# Designing a minibinder for a bacterial STAS/SEC14 domain-containing protein

The target is a bacterial STAS/SEC14 domain-containing protein.

Target sequence: MSYTIAISENGQYIICRVIGSMTVEIGQEFAKEMDSISRANNIKRFLTDVREAPNISSIYQNYEYAYKDMIDLKLQRDIRSAILADTADATHNFLETVARNAGYDVRVFHDESAAIAWLNEEM

Starting minibinder: NKLKELAKKFYGFLKFIVFNPDYKKEEVIEYFKEGLEELKKIGVSEKDIKKIARKALKKVGKEAKTKREKDIVKESRKVVKQ

Here is the predicted structure of the unmutated complex.
């Protein structure tokens, strides 16, 4: 399981690409890195590409992630965050719902162009 | 107190899944069972799992207003009894 983080070519969003099974533990790691890059560069738009990374953490673990871990990590609440998942992959849907309920602007997409278009909308 | 903290977190989880209208009753029951299994995986005893679940269901049951919410609480109590 691995991930890479880069700033997009146009400089407008941060891209995290995850390969292998996604867990809440790995999510905490790249969320911290993305938050650090976000603050250093004043970039408030994230694309997390999990098309090769189904979420294998339990529903309860994903609830705790949104309601405890994101808060404990002091992640910024003013981030527009797109999760790009494989078309057949519903394993990230619960996190989308619970994170939105916890006050974070998170949306799951199955089309890369749609995700990028949403990220590029005026805030 | 670790058990008290676990009980508070489990209540929050149960509240979230019961009162979210996007989830069907069957989905909520499945999520509730997954939550109980997670407590078991982290080493909570069967006795303490039942205590945590019953306390959470008592609180959520007092807050339930719709037939859907009340039905979910009723079915969840049956799961704990088994």

Every structure and outcome here is a computed prediction, with nothing measured in the lab.

## The binder's first and second helices

Q: Tyr31, in the binder's second helix, rests against the target's Ile59 and Phe94. Is Y31V harmful or helpful to the complex?

A: Harmful, the prediction says. The variant has no reliable docked position. Valine is short and branched, and may suit a helix poorly while reaching less of the target.

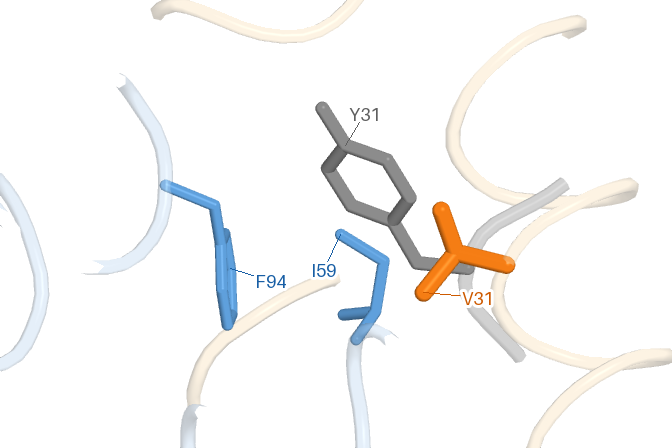
Y31V beside the target's Ile59 and Phe94, with the old side chain in gray, the new one in orange and target residues in blue. Dashes in these pictures mark polar contacts in a single prediction; some don't hold up in repeat predictions, and the text doesn't count them.

Q: Leu6, in the binder's first helix, just grazes the target's Tyr60. How would you characterise the impact of L6V on the bound state?

A: The modelled bound state is about as stable as before, though the variant's placement is uncertain. So marginal a contact probably offers little to lose, and the starting design remains the current lead.

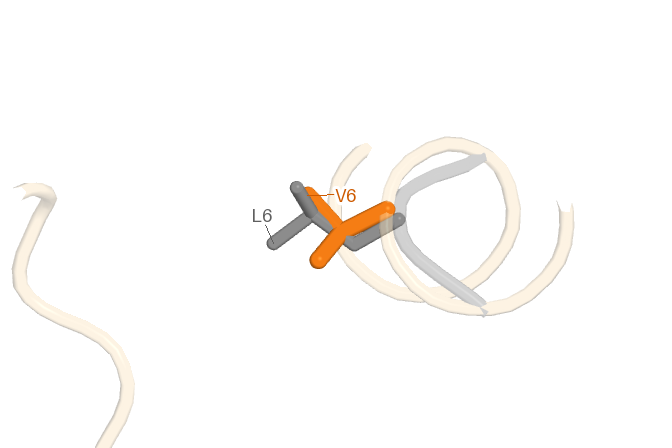
L6V, with no target residue near enough to draw.

Q: The binder's Phe16 lies against the target's Tyr63, Phe94, Val98 and Asn101. Does the F16K variant enhance binding?

A: No, it reduces predicted binding, and no dependable complex emerges. This patch is mostly nonpolar, so placing a charge there likely costs water contacts that the target cannot replace.

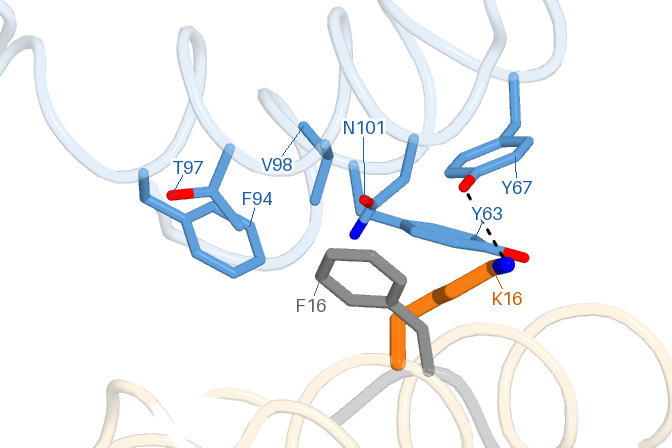
F16K with the target's Tyr63, Tyr67, Phe94, Thr97, Val98 and Asn101.

Q: The binder's Tyr31 meets the target's Ile59 and Phe94, and its Glu34 brushes Ile59. Its Glu38 hydrogen-bonds to the target's Ser58 and leans on Tyr60 and Gln61. Can a variant with Y31M, E34F and E38N out-bind the current lead?

A: No, it is predicted to fall short, with no trustworthy docking. Disturbing Glu38's contacts could contribute, but the three changes cannot be separated.

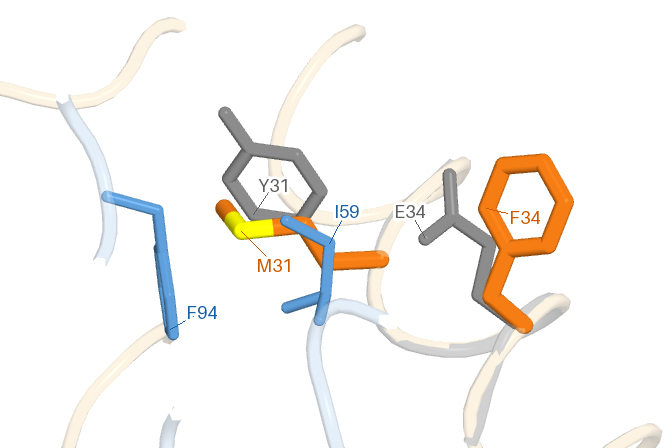
Y31M and E34F, overlaid on the earlier design's pose, near the target's Ile59 and Phe94.

Q: The backbone of the binder's Gly12 hydrogen-bonds to the target's Tyr63. Does G12I push affinity up or down?

A: Down, by prediction, and the binder finds no convincing position. Glycine allows a close approach to the tyrosine, which a branched isoleucine probably obstructs.

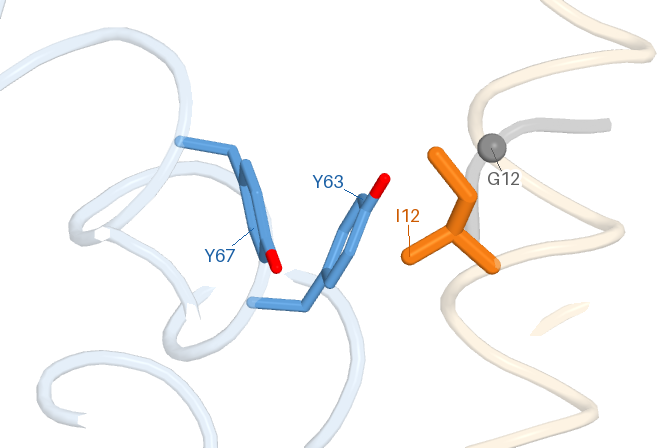
G12I near the target's Tyr63 and Tyr67.

Q: The binder's Lys9 forms a salt bridge with the target's Glu64, but also lies against the like-charged Lys68. What does K9L do to recognition of the target?

A: Predicted recognition improves greatly, and this variant becomes the current lead. Leu9 nestles against the target's Tyr63, Glu64, Tyr67 and Lys68. An exposed salt bridge is often worth little, and giving it up here seems to be amply repaid by less repulsion and more nonpolar packing.

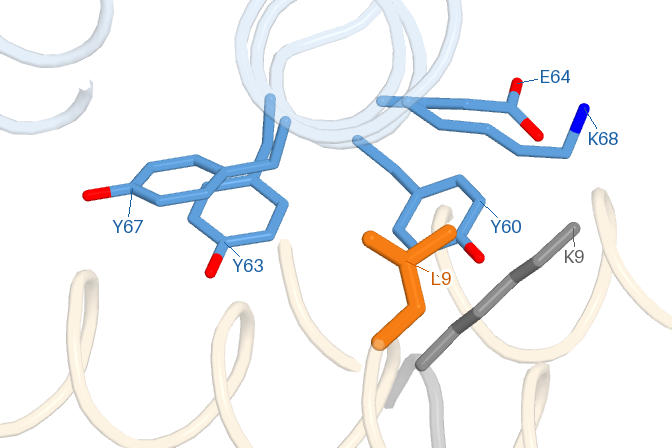
K9L among the target's Tyr60, Tyr63, Glu64, Tyr67 and Lys68.

Q: The binder's Phe13 sits against the target's Ile59, Tyr60 and Tyr63. Is F13Y harmful or helpful?

A: Neither; it is computed to be roughly neutral, so Phe13 stays. Tyrosine touches the same residues, suggesting that the shared ring does the work and the hydroxyl is merely tolerated.

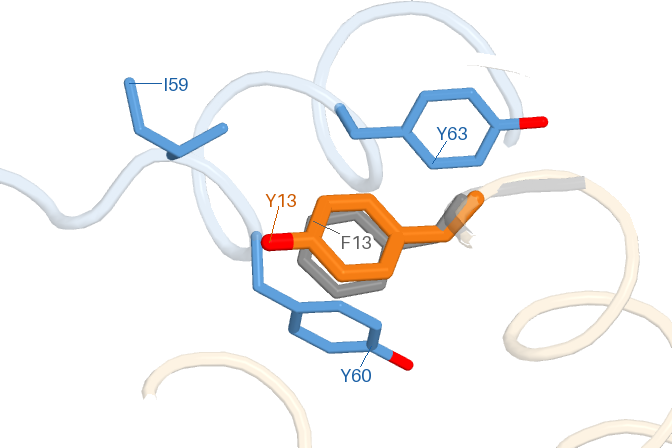
F13Y with the target's Ile59, Tyr60 and Tyr63.

Q: Gly35, in the binder's second helix, makes faint contact with the target's Tyr60. How does G35Y affect the bound state?

A: The modelled bound state is severely destabilised, with no credible docked arrangement. There may be no room for a ring here, either against the target or within the binder's own fold.

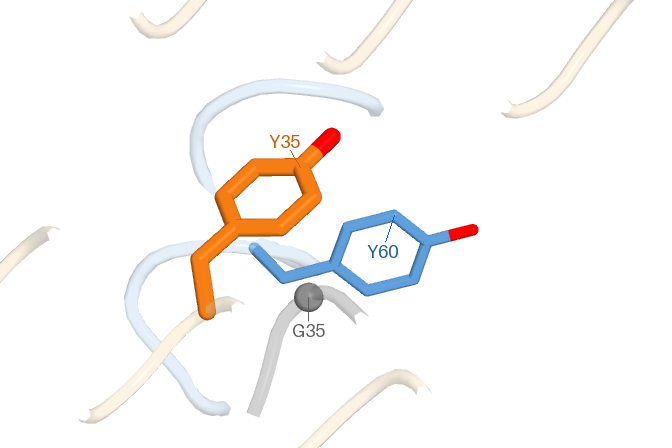
G35Y next to the target's Tyr60.

## The loop and the helix positions around Ile59 and Phe94 of the target

Q: Tyr23, in a binder loop, touches the target's Phe94. Does the Y23F variant enhance binding?

A: Yes, it enhances predicted binding and joins K9L in the current lead. Phe23 still meets Phe94, so the contact partner does not explain the gain. A plausible reason is that a ring without a hydroxyl sheds water more cheaply at a nonpolar surface.

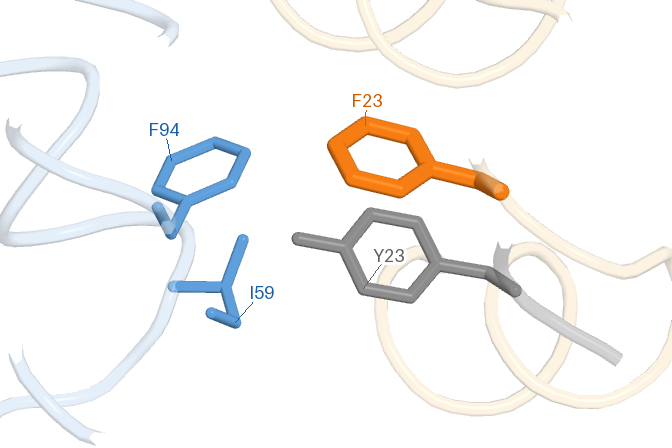
Y23F near the target's Ile59 and Phe94.

Q: The binder's Glu38 hydrogen-bonds to the target's Ser58 and fits against Ser58, Tyr60 and Gln61. Can the E38D variant out-bind the current lead?

A: No, it falls short in the prediction. Asp38 keeps the hydrogen bond and the Tyr60 contact but no longer packs against Ser58 or Gln61. Elsewhere, the binder's Leu9 and Phe10 reach the target's Tyr60, and its Phe23 reaches Thr97. Since the charge is the same, glutamate's extra length seems to matter.

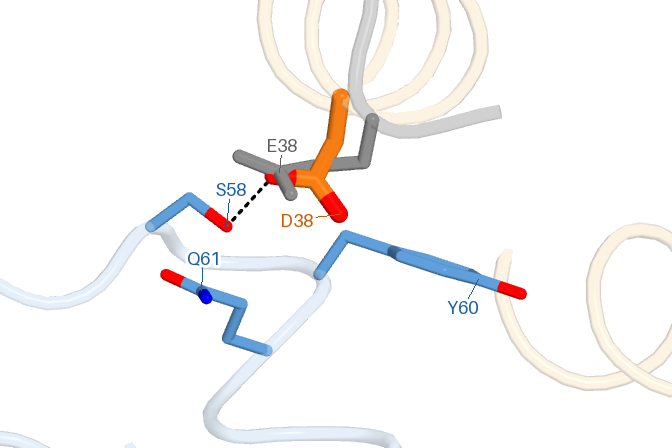
E38D with the target's Ser58, Tyr60 and Gln61.

Q: The binder's Phe13 spans the target's Ile59, Tyr60 and Tyr63. Would you expect F13L to push affinity up or down?

A: Down, and steeply, by prediction. Leu13 keeps both tyrosines but loses Ile59. The binder's Leu9 and Phe10 pick up the target's Tyr60, and its Tyr31 picks up Phe94, without making up the difference. Leucine probably cannot fill the space as a broad, flat ring does.

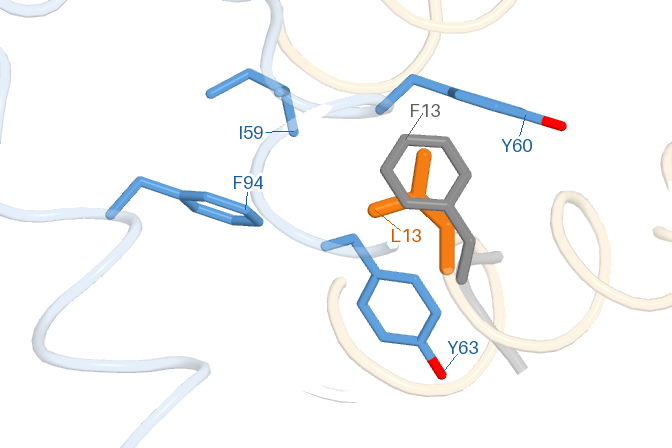
F13L with the target's Ile59, Tyr60, Tyr63 and Phe94.

Q: The binder's Leu9 touches the target's Tyr63, Glu64 and Lys68, while Phe13 covers Ile59, Tyr60 and Tyr63, and Glu38 bonds to Ser58 beside Tyr60 and Gln61. How do L9M, F13V and E38A together affect recognition?

A: Predicted recognition suffers badly. Met9 touches the target's Tyr60 and Glu64, Val13 keeps the ring's partners, and Ala38 retains only Tyr60. The hydrogen bonds to the target's Ser58 and Tyr63 disappear, although the binder's Asn20 gains one to Asn101. No single change can be blamed, but Val13 is a reminder that touching the same residues need not mean filling the same space.

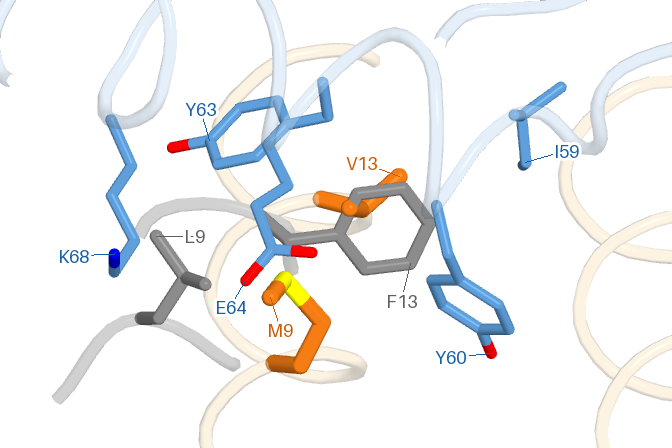
F13V and L9M with the target's Ile59, Tyr60, Tyr63, Glu64 and Lys68.

Q: The binder's Phe13 and Glu38 hold those same contacts, and its Leu39 skims the target's Tyr60. Is combining F13M, E38T and L39E harmful or helpful?

A: Very harmful, as modelled. Glu39 gains a hydrogen bond to the target's Tyr60, but Met13 loses Tyr63, and Thr38 loses Gln61 and the bond to Ser58. The binder's Leu9 and Gly12 also let go of Tyr63, and its Phe16 leaves Phe94. The first helix appears to shift toward Tyr60, though which change drives this is unclear.

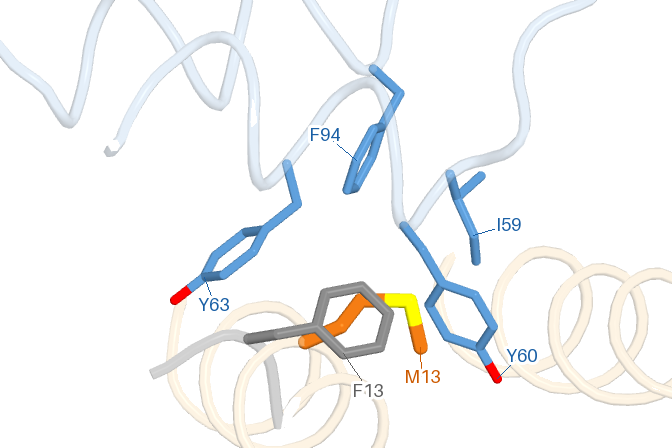
F13M with the target's Ile59, Tyr60, Tyr63 and Phe94.

Q: In the current lead, the binder's Glu34 hydrogen-bonds to the backbone of the target's Ile59. What is the impact of E34P on the bound state?

A: The bound state is predicted to be strongly destabilised. Pro34 has no lasting target contact, though the binder's Leu9 gains the target's Tyr60 and its Tyr31 gains Phe94. Besides removing the bond, proline likely distorts the second helix.

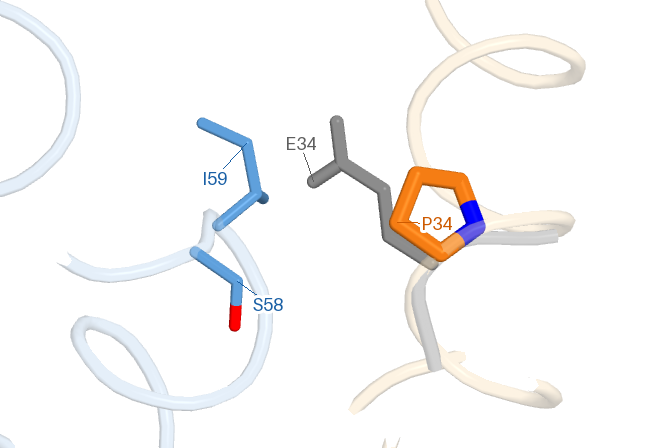
E34P near the target's Ser58 and Ile59.

Q: Starting again from the binder's Glu34 and its bond to the target's Ile59 backbone, does the E34R variant enhance binding?

A: No, it sharply reduces predicted binding. Arg34 makes no persistent contact with the target. Arginine suits helices, so the trouble may be the lost bond or a long, positive side chain at this spot.

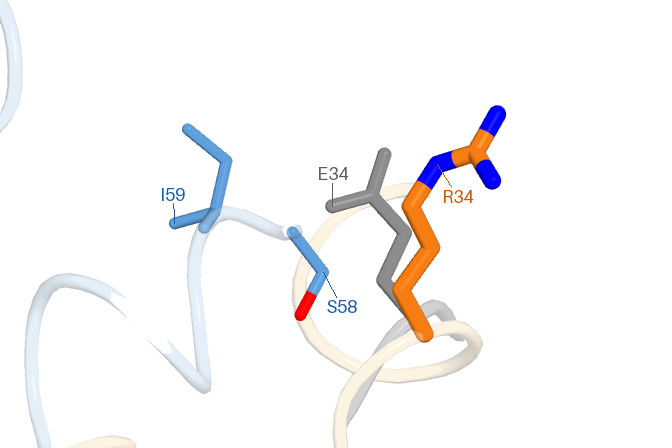
E34R near the target's Ser58 and Ile59.

## The target's Phe94 patch and the interface rim

Q: The binder's Phe16 covers the target's Tyr63, Phe94, Val98 and Asn101. Can the F16A variant out-bind the current lead?

A: Yes, it can, by a wide predicted margin, and it becomes the current lead. Ala16 keeps Tyr63 and Phe94, and the binder's Ile17 now reaches Phe94 too. The binder's Gly12 loses its bond to Tyr63, and its Glu38 stops packing against Ser58. The ring may have been crowding the interface. Alanine would relieve that without bringing in the charge and length of the lysine tried earlier.

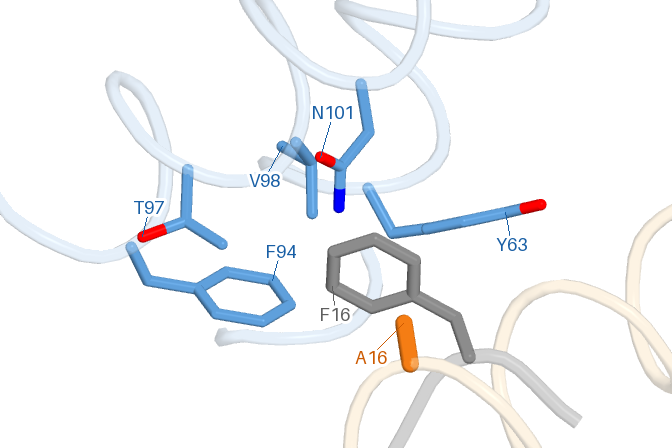
F16A with the target's Tyr63, Phe94, Thr97, Val98 and Asn101.

Q: Of the target's residues, the binder's Tyr31 now touches only Ile59. Does Y31E push affinity up or down?

A: Neither direction, the prediction suggests, so Tyr31 stays. Glu31 still touches Ile59, and the binder's Phe23 gains that contact as well. Glutamate may offer reach and helix compatibility that valine lacked, though valine was tried in a different background.

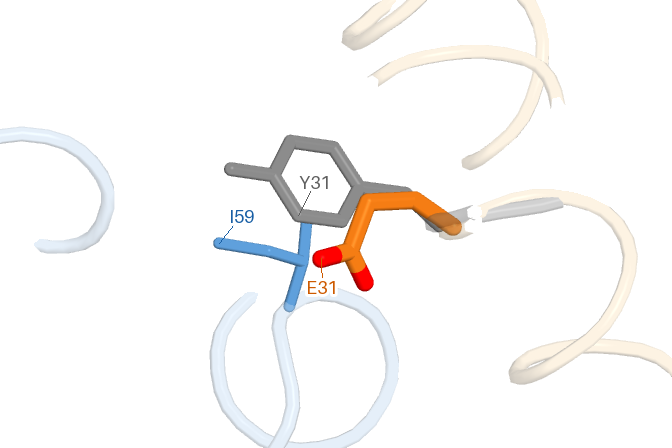
Y31E beside the target's Ile59.

Q: The binder's Phe23 rests on the target's Phe94. What does F23Y do to recognition?

A: Predicted recognition suffers, although Tyr23 still touches Phe94. This reversal agrees with the earlier comparison and strengthens the inference that a hydroxyl is unwelcome here.

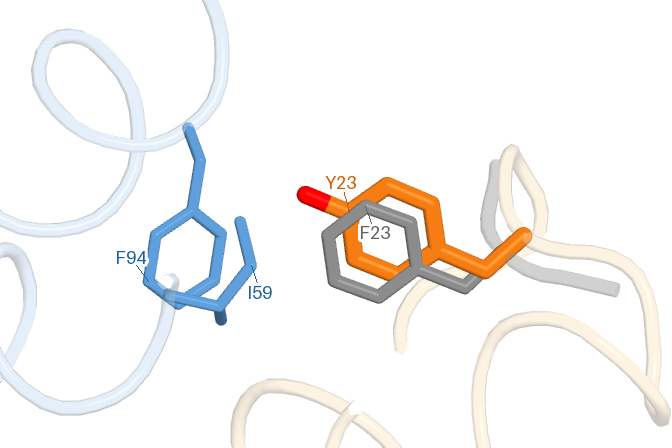
F23Y near the target's Ile59 and Phe94.

Q: The binder's Leu6 and Lys24 have no lasting target contacts, and its Glu34 now only grazes the target's Ser58 and Ile59. Is combining L6K, K24T and E34I harmful or helpful?

A: Helpful, by prediction, and all three are carried forward. Lys6 skims the target's Tyr60, Thr24 stays clear, and Ile34 grazes what glutamate did, while the binder's Leu9 loses the target's Tyr63. These contacts do not explain the gain, and no single change can claim it. Position 34 can evidently do without glutamate in this setting.

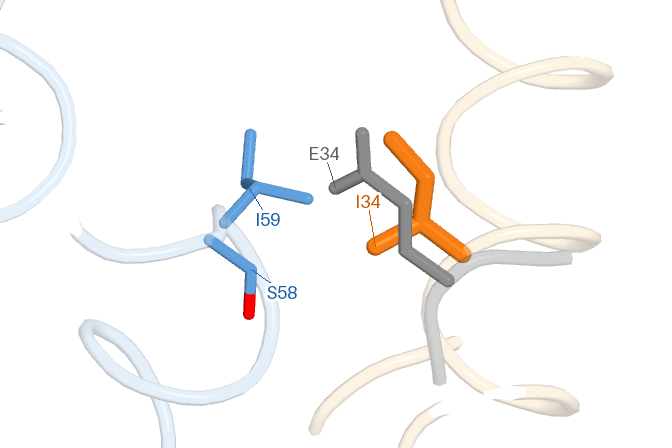
E34I near the target's Ser58 and Ile59.

## What this target wants from a binder

That last variant is the best design overall, carrying L6K, K9L, F16A, Y23F, K24T and E34I. It is predicted to bind far better than the starting design, with a confidently modelled interface.

Final sequence: NKLKEKAKLFYGFLKAIVFNPDFTKEEVIEYFKIGLEELKKIGVSEKDIKKIARKALKKVGKEAKTKREKDIVKESRKVVKQ

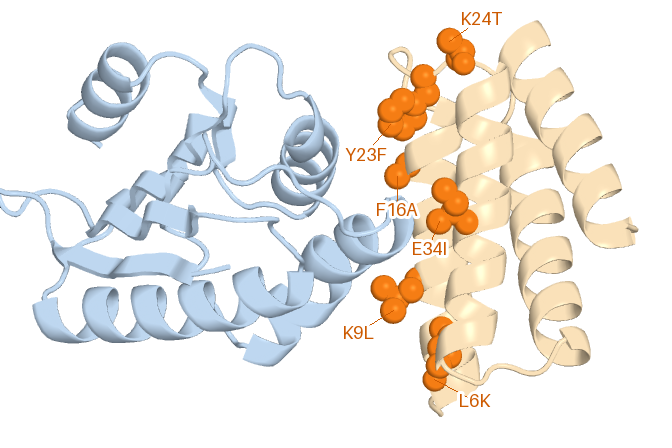
The final complex, with the target in pale blue, the binder in pale orange and side chains that differ from the start as orange spheres.

The predictions favor a closely fitted, mostly nonpolar face. On the binder's first helix, they favor leucine over lysine at position 9, against the target's Tyr67 and Lys68. Position 13 wants an aromatic ring, phenylalanine or tyrosine, across the target's Ile59, Tyr60 and Tyr63. Position 16 does best with a small alanine, which meets the target's Tyr63 and Phe94 while the neighbouring Ile17 also touches Phe94.

In the binder's loop, the predictions favor phenylalanine at position 23, against the target's Ile59 and Phe94. On the second helix, position 31 meets Ile59 and accepts tyrosine or glutamate. The preferred polar anchor is the binder's Glu38, long enough to bond to the target's Ser58 while lying along Tyr60 and Gln61.

They disfavor bulky replacements for the binder's Gly12 and Gly35, leucine at 13, lysine or a large ring at 16, a hydroxyl at 23, valine at 31, proline or arginine at 34, and a shorter acid at 38. Extra contacts with the target's Tyr60 turn up repeatedly in variants predicted to bind less well, so the fit of each side chain looks a better guide than how much it touches.